Side-chain choices in a minibinder against a Pelobates CARD-containing protein

How can a small helical protein hold on to a surface where nonpolar side chains lie scattered among polar and acidic ones? Covering the nonpolar groups is usually favorable, but any polar group buried along with them loses its water and needs a new partner. This was the problem at a site on apoptosis-associated speck containing a CARD, from Pelobates. Every structure and every effect on binding described here was computed, and none was measured.

Target sequence: MCFTVRDVLVRNLEELGERNFKKFRNKLNEFPVIEPYRSIPKARLEKADEDDVADLILAAYSNPYGVTVTLEVLRQIDQNRIAEKLEQDLETASNYKKPSNGHKLAGMMGTQRADTGAEHFVDRHRAELISRMGLVDPILDDLLSRKLLTDEHYSIVRSKATSQDKMRELYGFSRSWGVGDKDTFYQILRKHNEPLIVDLERSGSC

Starting binder, 78 residues: SDDDSDDFPGTTPEERMAKLRRYLRVAKRFLAYDQRMLAGDPGDEELAEYVRNDKRFIRLLKRYMRRVARKIRAAAAQ

Here is the predicted structure of the unmutated complex.
Amino acid sequence: MCFTVRDVLVRNLEELGERNFKKFRNKLNEFPVIEPYRSIPKARLEKADEDDVADLILAAYSNPYGVTVTLEVLRQIDQNRIAEKLEQDLETASNYKKPSNGHKLAGMMGTQRADTGAEHFVDRHRAELISRMGLVDPILDDLLSRKLLTDEHYSIVRSKATSQDKMRELYGFSRSWGVGDKDTFYQILRKHNEPLIVDLERSGSC
Amino acid sequence: SDDDSDDFPGTTPEERMAKLRRYLRVAKRFLAYDQRMLAGDPGDEELAEYVRNDKRFIRLLKRYMRRVARKIRAAAAQ
Repeated sequence: MCFTVRDVLVRNLEELGERNFKKFRNKLNEFPVIEPYRSIPKARLEKADEDDVADLILAAYSNPYGVTVTLEVLRQIDQNRIAEKLEQDLETASNYKKPSNGHKLAGMMGTQRADTGAEHFVDRHRAELISRMGLVDPILDDLLSRKLLTDEHYSIVRSKATSQDKMRELYGFSRSWGVGDKDTFYQILRKHNEPLIVDLERSGSC
Repeated sequence: SDDDSDDFPGTTPEERMAKLRRYLRVAKRFLAYDQRMLAGDPGDEELAEYVRNDKRFIRLLKRYMRRVARKIRAAAAQ
């Protein structure tokens, strides 16, 4: 799961809440932008939600100036905590190392999830997934098909006597997985045991 | 031609320079990141567009900074 500049803007604008977001839209309309940029018309902003506003900002100003305008407007409505968090989220996103191929996100500061303080779902719920996941063999088959396990690792995990031992061994091999691999693992887990995954999401810390 | 005050109402030339320096710092970080990503994937046209946009914005900021610097020097000469 990866975050773009757009995603970082939306997440931080959503933290304002309705009243402060209205202040943000009003101040954004009034904000004196440098030439050759032009202000976003009030009509475009009046009914815009956080996603719409992020799109308008980035279309009007592109990434570097769009972020700059957003930070300045936040400070002018006394949302300095949100402005600081936005800067931190962008910095965190830019430091996250992308695997060599297939990045499609944000050509600016980050190509990965900006909120790296949260552990991946599959790691956060390791104990519950080990204890409660039944019928692990179909999961192993999908992991082999998706090349998350080698034939050797698959055979080792498949040989364990209990579902719990299979899951424990699987997590041993998962140490080499990146975030994208763990996303694939999550999808496979959800495919084979959606009720467990939904239960963990509802009770979870995420 | 020296009307950057309309873009920065209510500021002194020194305050405008401070703002422009902050803007330039952000833009340089975007450029550095986008260039690194493009170096790893040279055929990516979206990354190439980001790099072009970053460079265009940096040139704009530097033009504004030169104008503000002239105002600061002129004031100091009086």

In the starting model, the binder's second helix lay against a helical surface that included target Pro64, Val67 and Thr68, with salt bridges to target Glu72 and Glu91. Its third helix reached target Pro64 and Tyr65 and the loop around target Ile34, which the binder's N-terminal segment also touched. Each variant made one replacement in the running best and was compared with it.

The predicted effect of p.Asp7Ala on binding was favorable, and this variant became the running best. Binder position 7, in the first helix, rested against target Ile34 both before and after, although the pose shifted. A methyl group is plausibly a better neighbor for isoleucine than a carboxylate, which is costly to strip of water.

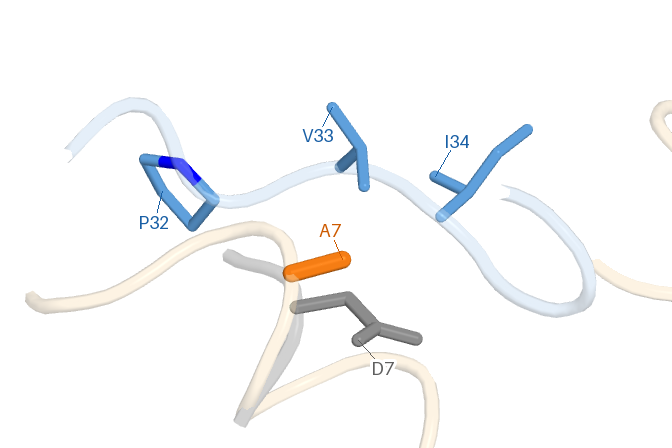
The p.Asp7Ala site, with the old binder laid onto the new pose, shows the old side chain in gray, the new one in orange and target Pro32, Val33 and Ile34 in blue. Dashes in these pictures mark polar contacts in a single prediction; the text counts only contacts that most of the models share.

Put simply, p.Ala7Leu was predicted to make the binder stick far less tightly. Leucine still met target Ile34, but the binder moved. Its Phe8 left Ile34, its Leu60 left target Glu35, and its Tyr64 lost a hydrogen bond to the Glu35 backbone. The branched side chain may have pushed these residues off the loop. Ala7 stayed.

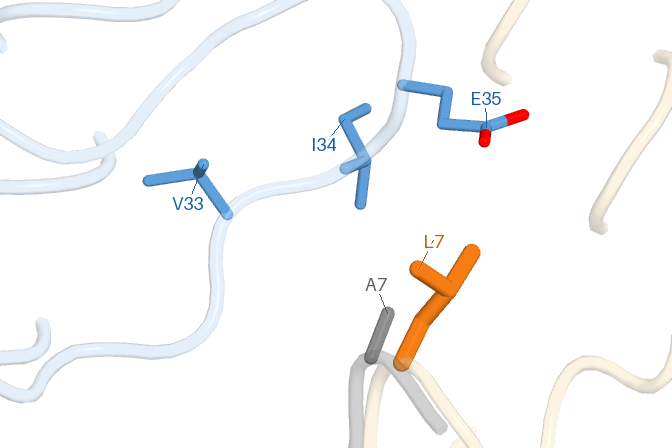
The p.Ala7Leu replacement is shown beside target Val33, Ile34 and Glu35.

With p.Tyr23Arg, modelled affinity fell far below that of the running best. The tyrosine, in the binder's second helix, had lain against target Tyr65 and Thr68. The variant could not be placed reliably, so its contacts are unknown, but a flexible, charged chain was probably a poor substitute for a flat ring. Tyr23 was kept.

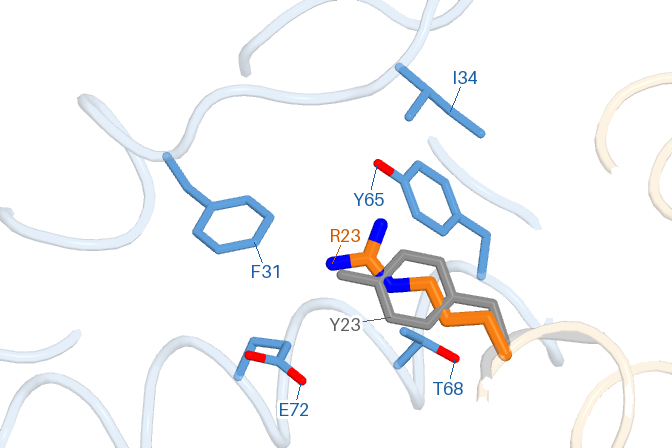
The p.Tyr23Arg variant is laid onto the earlier pose, near target Phe31, Ile34, Tyr65, Thr68 and Glu72.

The computed effect of p.Ala27Gly was favorable, and it joined Ala7 in the running best. Both residues only grazed target Pro64 from the second helix. As the pose shifted, binder Val26 came against Pro64, while binder Phe57 left target Tyr37. Glycine usually costs a helix some stability, but here removing a methyl group may have let the helix settle more comfortably on the target.

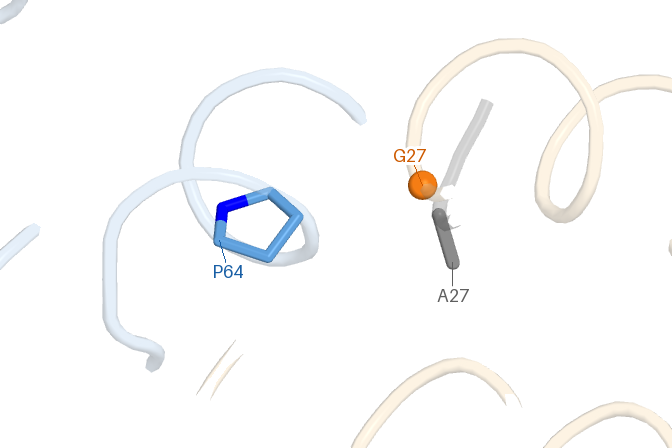
The p.Ala27Gly replacement is shown opposite target Pro64.

The p.Leu61Arg binder was expected to hold the target much less tightly and was set aside. Leu61, in the binder's third helix, had only brushed target Ile34, yet the variant had no dependable pose. So light a contact does not explain the loss. Arginine may have brought charge and length into a sheltered space, or disturbed the binder's own packing.

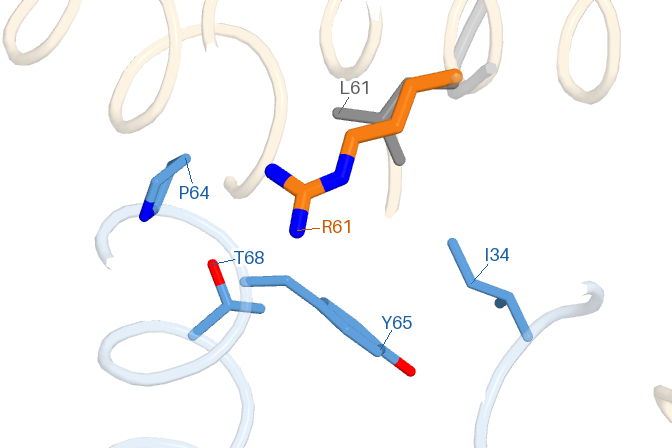
The p.Leu61Arg variant is laid onto the earlier pose, near target Ile34, Pro64, Tyr65 and Thr68.

For p.Asp54Thr, predicted affinity decreased sharply, so Asp54 remained. This third-helix aspartate had scarcely reached target Pro64, whereas threonine packed against it. However, the pose changed, and binder Arg36 lost its hydrogen bond to the backbone of target Ser94. A closer local contact seems to have come at the expense of the fit elsewhere.

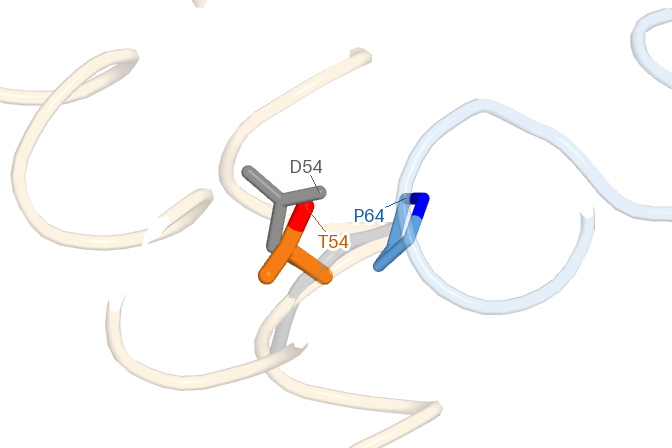
The p.Asp54Thr replacement is shown next to target Pro64.

The modelled effect of p.Ala7Tyr was detrimental, and Ala7 was retained. Where alanine had touched only target Ile34, tyrosine also reached Val33 and Glu35 and hydrogen-bonded to the latter. In the shifted pose, binder Asn53 gained a hydrogen bond to target Ser62. These gains do not explain the outcome. A small, uncharged residue appeared to suit position 7, although size cannot be the whole reason, since tyrosine did less harm than leucine had.

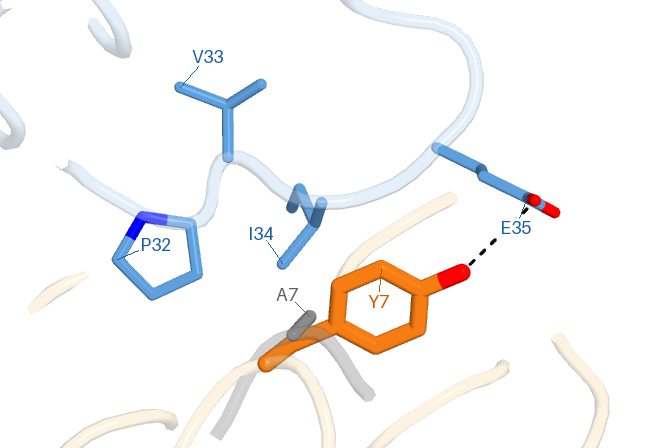
The p.Ala7Tyr replacement is shown along target Pro32, Val33, Ile34 and Glu35.

In the prediction, p.Tyr33Trp left the binder sticking about as tightly as before, and it was not adopted. Tyrosine at this second-helix position had rested on target Ser94. Tryptophan kept that contact and, with a change of pose, added target Val5 and Ala93. There was apparently room for a larger ring but no net reward for it.

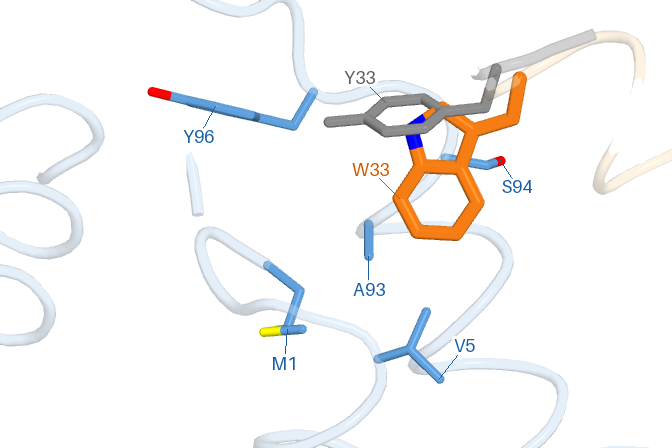
The p.Tyr33Trp replacement is shown among target Met1, Val5, Ala93, Ser94 and Tyr96.

With p.Phe30Glu, computed affinity dropped steeply, and the variant was discarded. Phenylalanine had reached from the second helix to target Val5, Asn63, Pro64 and Val67. Glutamate hydrogen-bonded to Asn63 and still met Pro64, but gave up both valines. The binder shifted, bringing its Tyr50 onto target Asn95 while its Val26 left Pro64. Binder Arg29 also lost its salt bridge to target Glu91, and binder Arg36 its hydrogen bond to target Ser94. The new bond probably could not repay the cost of placing a charge on a largely nonpolar patch.

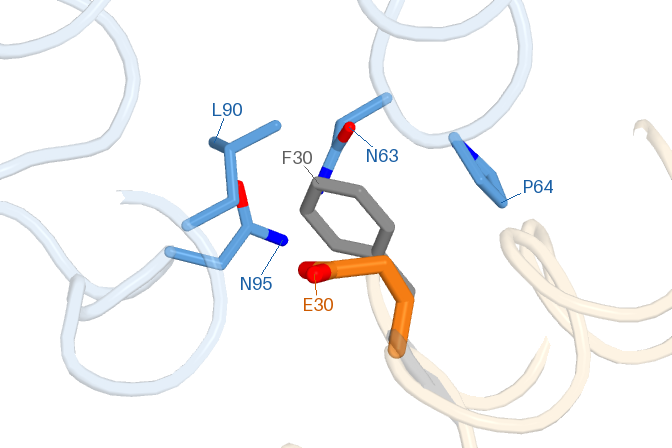
The p.Phe30Glu replacement is shown with target Asn63, Pro64, Leu90 and Asn95.

The predicted effect of p.Phe57Met was strongly detrimental, so Phe57 stayed. Its ring, on the binder's third helix, had sat against target Pro64 and Tyr65, and the methionine variant gave no trustworthy pose. Both side chains are nonpolar, which suggests that shape mattered. A rigid aromatic face packs well on proline and tyrosine rings.

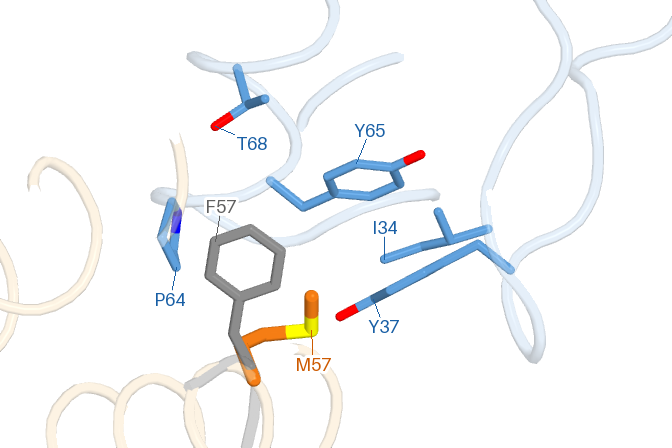
The p.Phe57Met variant is laid onto the earlier pose, near target Ile34, Tyr37, Pro64, Tyr65 and Thr68.

Put simply, p.Phe30Leu was predicted to make the binder stick more tightly, and it was carried forward with Ala7 and Gly27. Leucine kept the contacts with target Val5, Asn63 and Pro64 and exchanged Val67 for Phe3. Binder Tyr33 also reached target Phe3, and binder Arg29 packed against target Glu91 and Ser94, although binder Val26 left Pro64. This patch seemed to need nonpolar bulk but no ring, and leucine may have fitted its contours better.

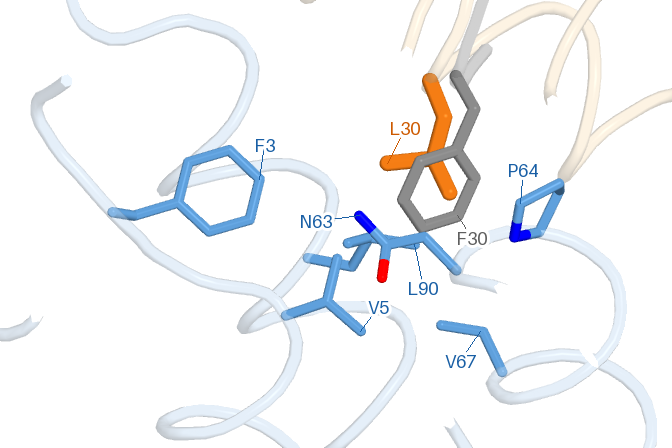
The p.Phe30Leu replacement is shown among target Phe3, Val5, Asn63, Pro64, Val67 and Leu90.

For p.Gly27Trp, modelled affinity was far lower than for the running best, and Gly27 remained. Glycine had just skimmed target Pro64, and with tryptophan the binder found no convincing placement. Together with the preference for glycine over alanine, this suggests that the helix passed too close to the target to admit a large side chain.

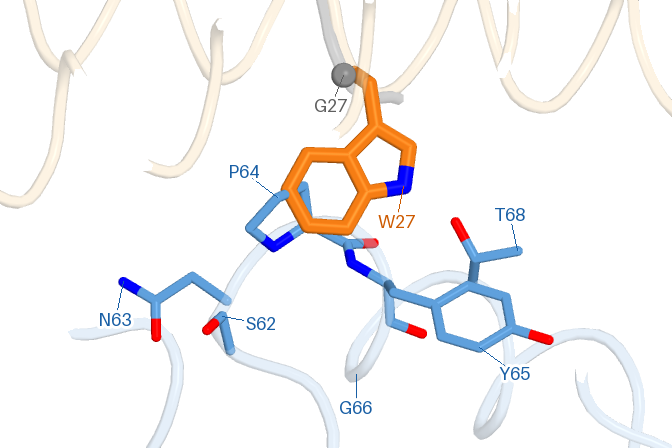
The p.Gly27Trp variant is laid onto the earlier pose, near target Ser62, Asn63, Pro64, Tyr65, Gly66 and Thr68.

The computed effect of p.Leu30Ser was severely detrimental, and Leu30 was kept. Serine hydrogen-bonded to target Asn63 and touched Pro64 but did not reach Phe3 or Val5. In the altered pose, binder Arg25 gained a salt bridge to target Glu87, while binder Tyr33 left target Phe3 and binder Arg29 and Arg36 lost their contacts with target Ser94. As with glutamate, a bond to Asn63 apparently could not replace nonpolar packing, even without a charge to bury.

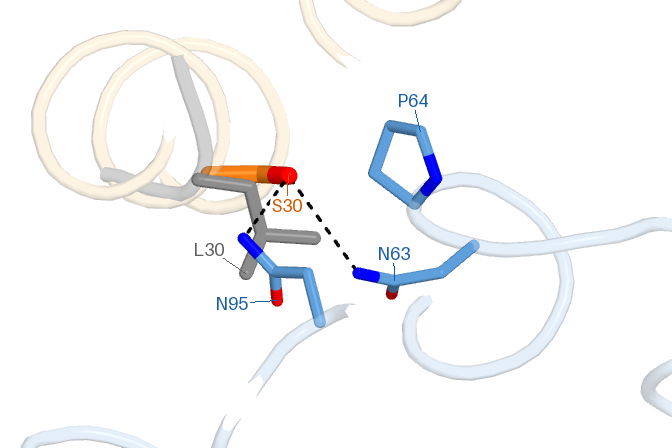
The p.Leu30Ser replacement is shown with target Asn63, Pro64 and Asn95.

The p.Glu46Asp binder was expected to stick about as well as before, and the running best was unchanged. Neither residue at this third-helix position made a lasting contact with the target, so shortening the side chain while keeping its charge presumably left the interface alone.

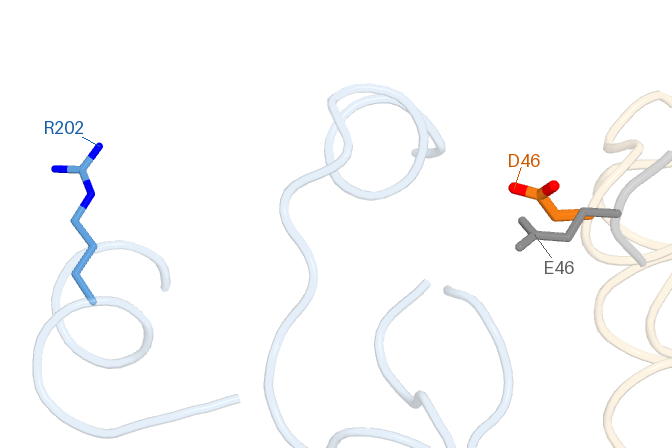
The p.Glu46Asp replacement is shown with target Arg202.

With p.Asp44Leu, predicted affinity roughly matched the running best, and Asp44 was retained. In this binder loop, neither aspartate nor leucine engaged the target consistently. That probably explains why even exchanging a charged group for a nonpolar one mattered so little.

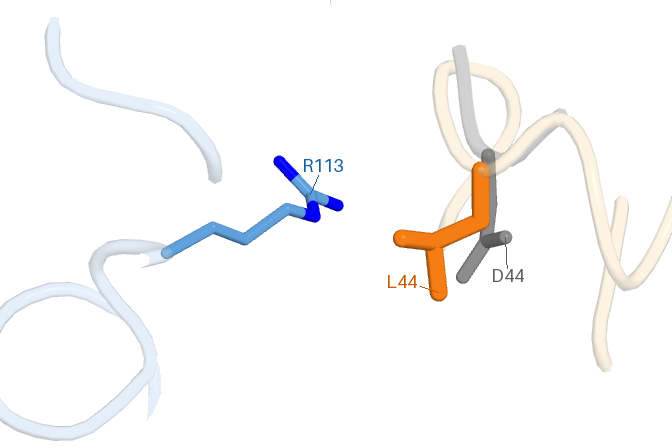
The p.Asp44Leu replacement is shown with target Arg113.

The modelled effect of p.Tyr33Phe was detrimental, so Tyr33 stayed. Phenylalanine kept the contacts with target Phe3 and Ser94 and added Ala93, but binder Arg29 no longer packed against target Glu91 and Ser94, and binder Leu30 left target Val5. Tyrosine and the tolerated tryptophan both carry a polar group on the ring, which may suit this spot. That inference is tentative, because neither showed a hydrogen bond to the target and tryptophan was tested while the binder still had Phe30.

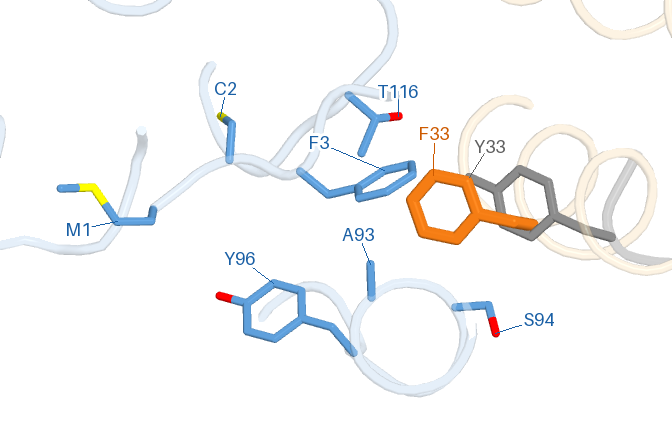
The p.Tyr33Phe replacement is shown near target Met1, Cys2, Phe3, Ala93, Ser94 and Tyr96.

The best design overall was p.Asp7Ala/p.Ala27Gly/p.Phe30Leu. It was predicted to bind far better than the starting design, and its interface was modelled with confidence.

Final sequence: SDDDSDAFPGTTPEERMAKLRRYLRVGKRLLAYDQRMLAGDPGDEELAEYVRNDKRFIRLLKRYMRRVARKIRAAAAQ

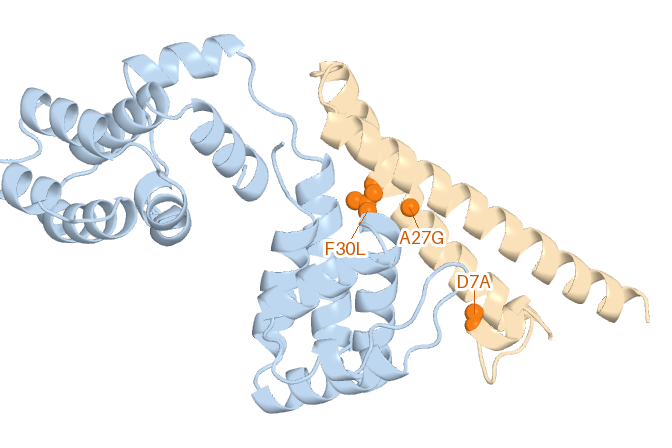
The whole final complex is shown with the target in pale blue, the binder in pale orange and the side chains that differ from the start as orange spheres.

The predictions favored a binder that fitted closely around target Pro64 and its neighbors. Binder position 30 did best with leucine, less well with phenylalanine and poorly with glutamate or serine. The rings of binder Tyr23 and Phe57 were strongly preferred to the single alternative tried at each, and position 33 accepted tyrosine or tryptophan better than phenylalanine. Small residues were favored at binder position 27, with glycine facing target Pro64, and at position 7, with alanine against target Ile34. Binder Asp54 and Leu61 were worth keeping despite their light contacts, whereas positions 44 and 46 tolerated the changes tried.

Around this center, the final model placed binder Leu60 and Tyr64 on the target's Ile34 loop, paired binder Lys19 and Arg22 with target Glu72, and bonded binder Arg36 to the backbone of target Ser94, although no variant tested those positions directly. The predictions argued against bulk at binder positions 7 and 27, arginine at 23 and 61, and trading nonpolar packing at 30 for a hydrogen bond.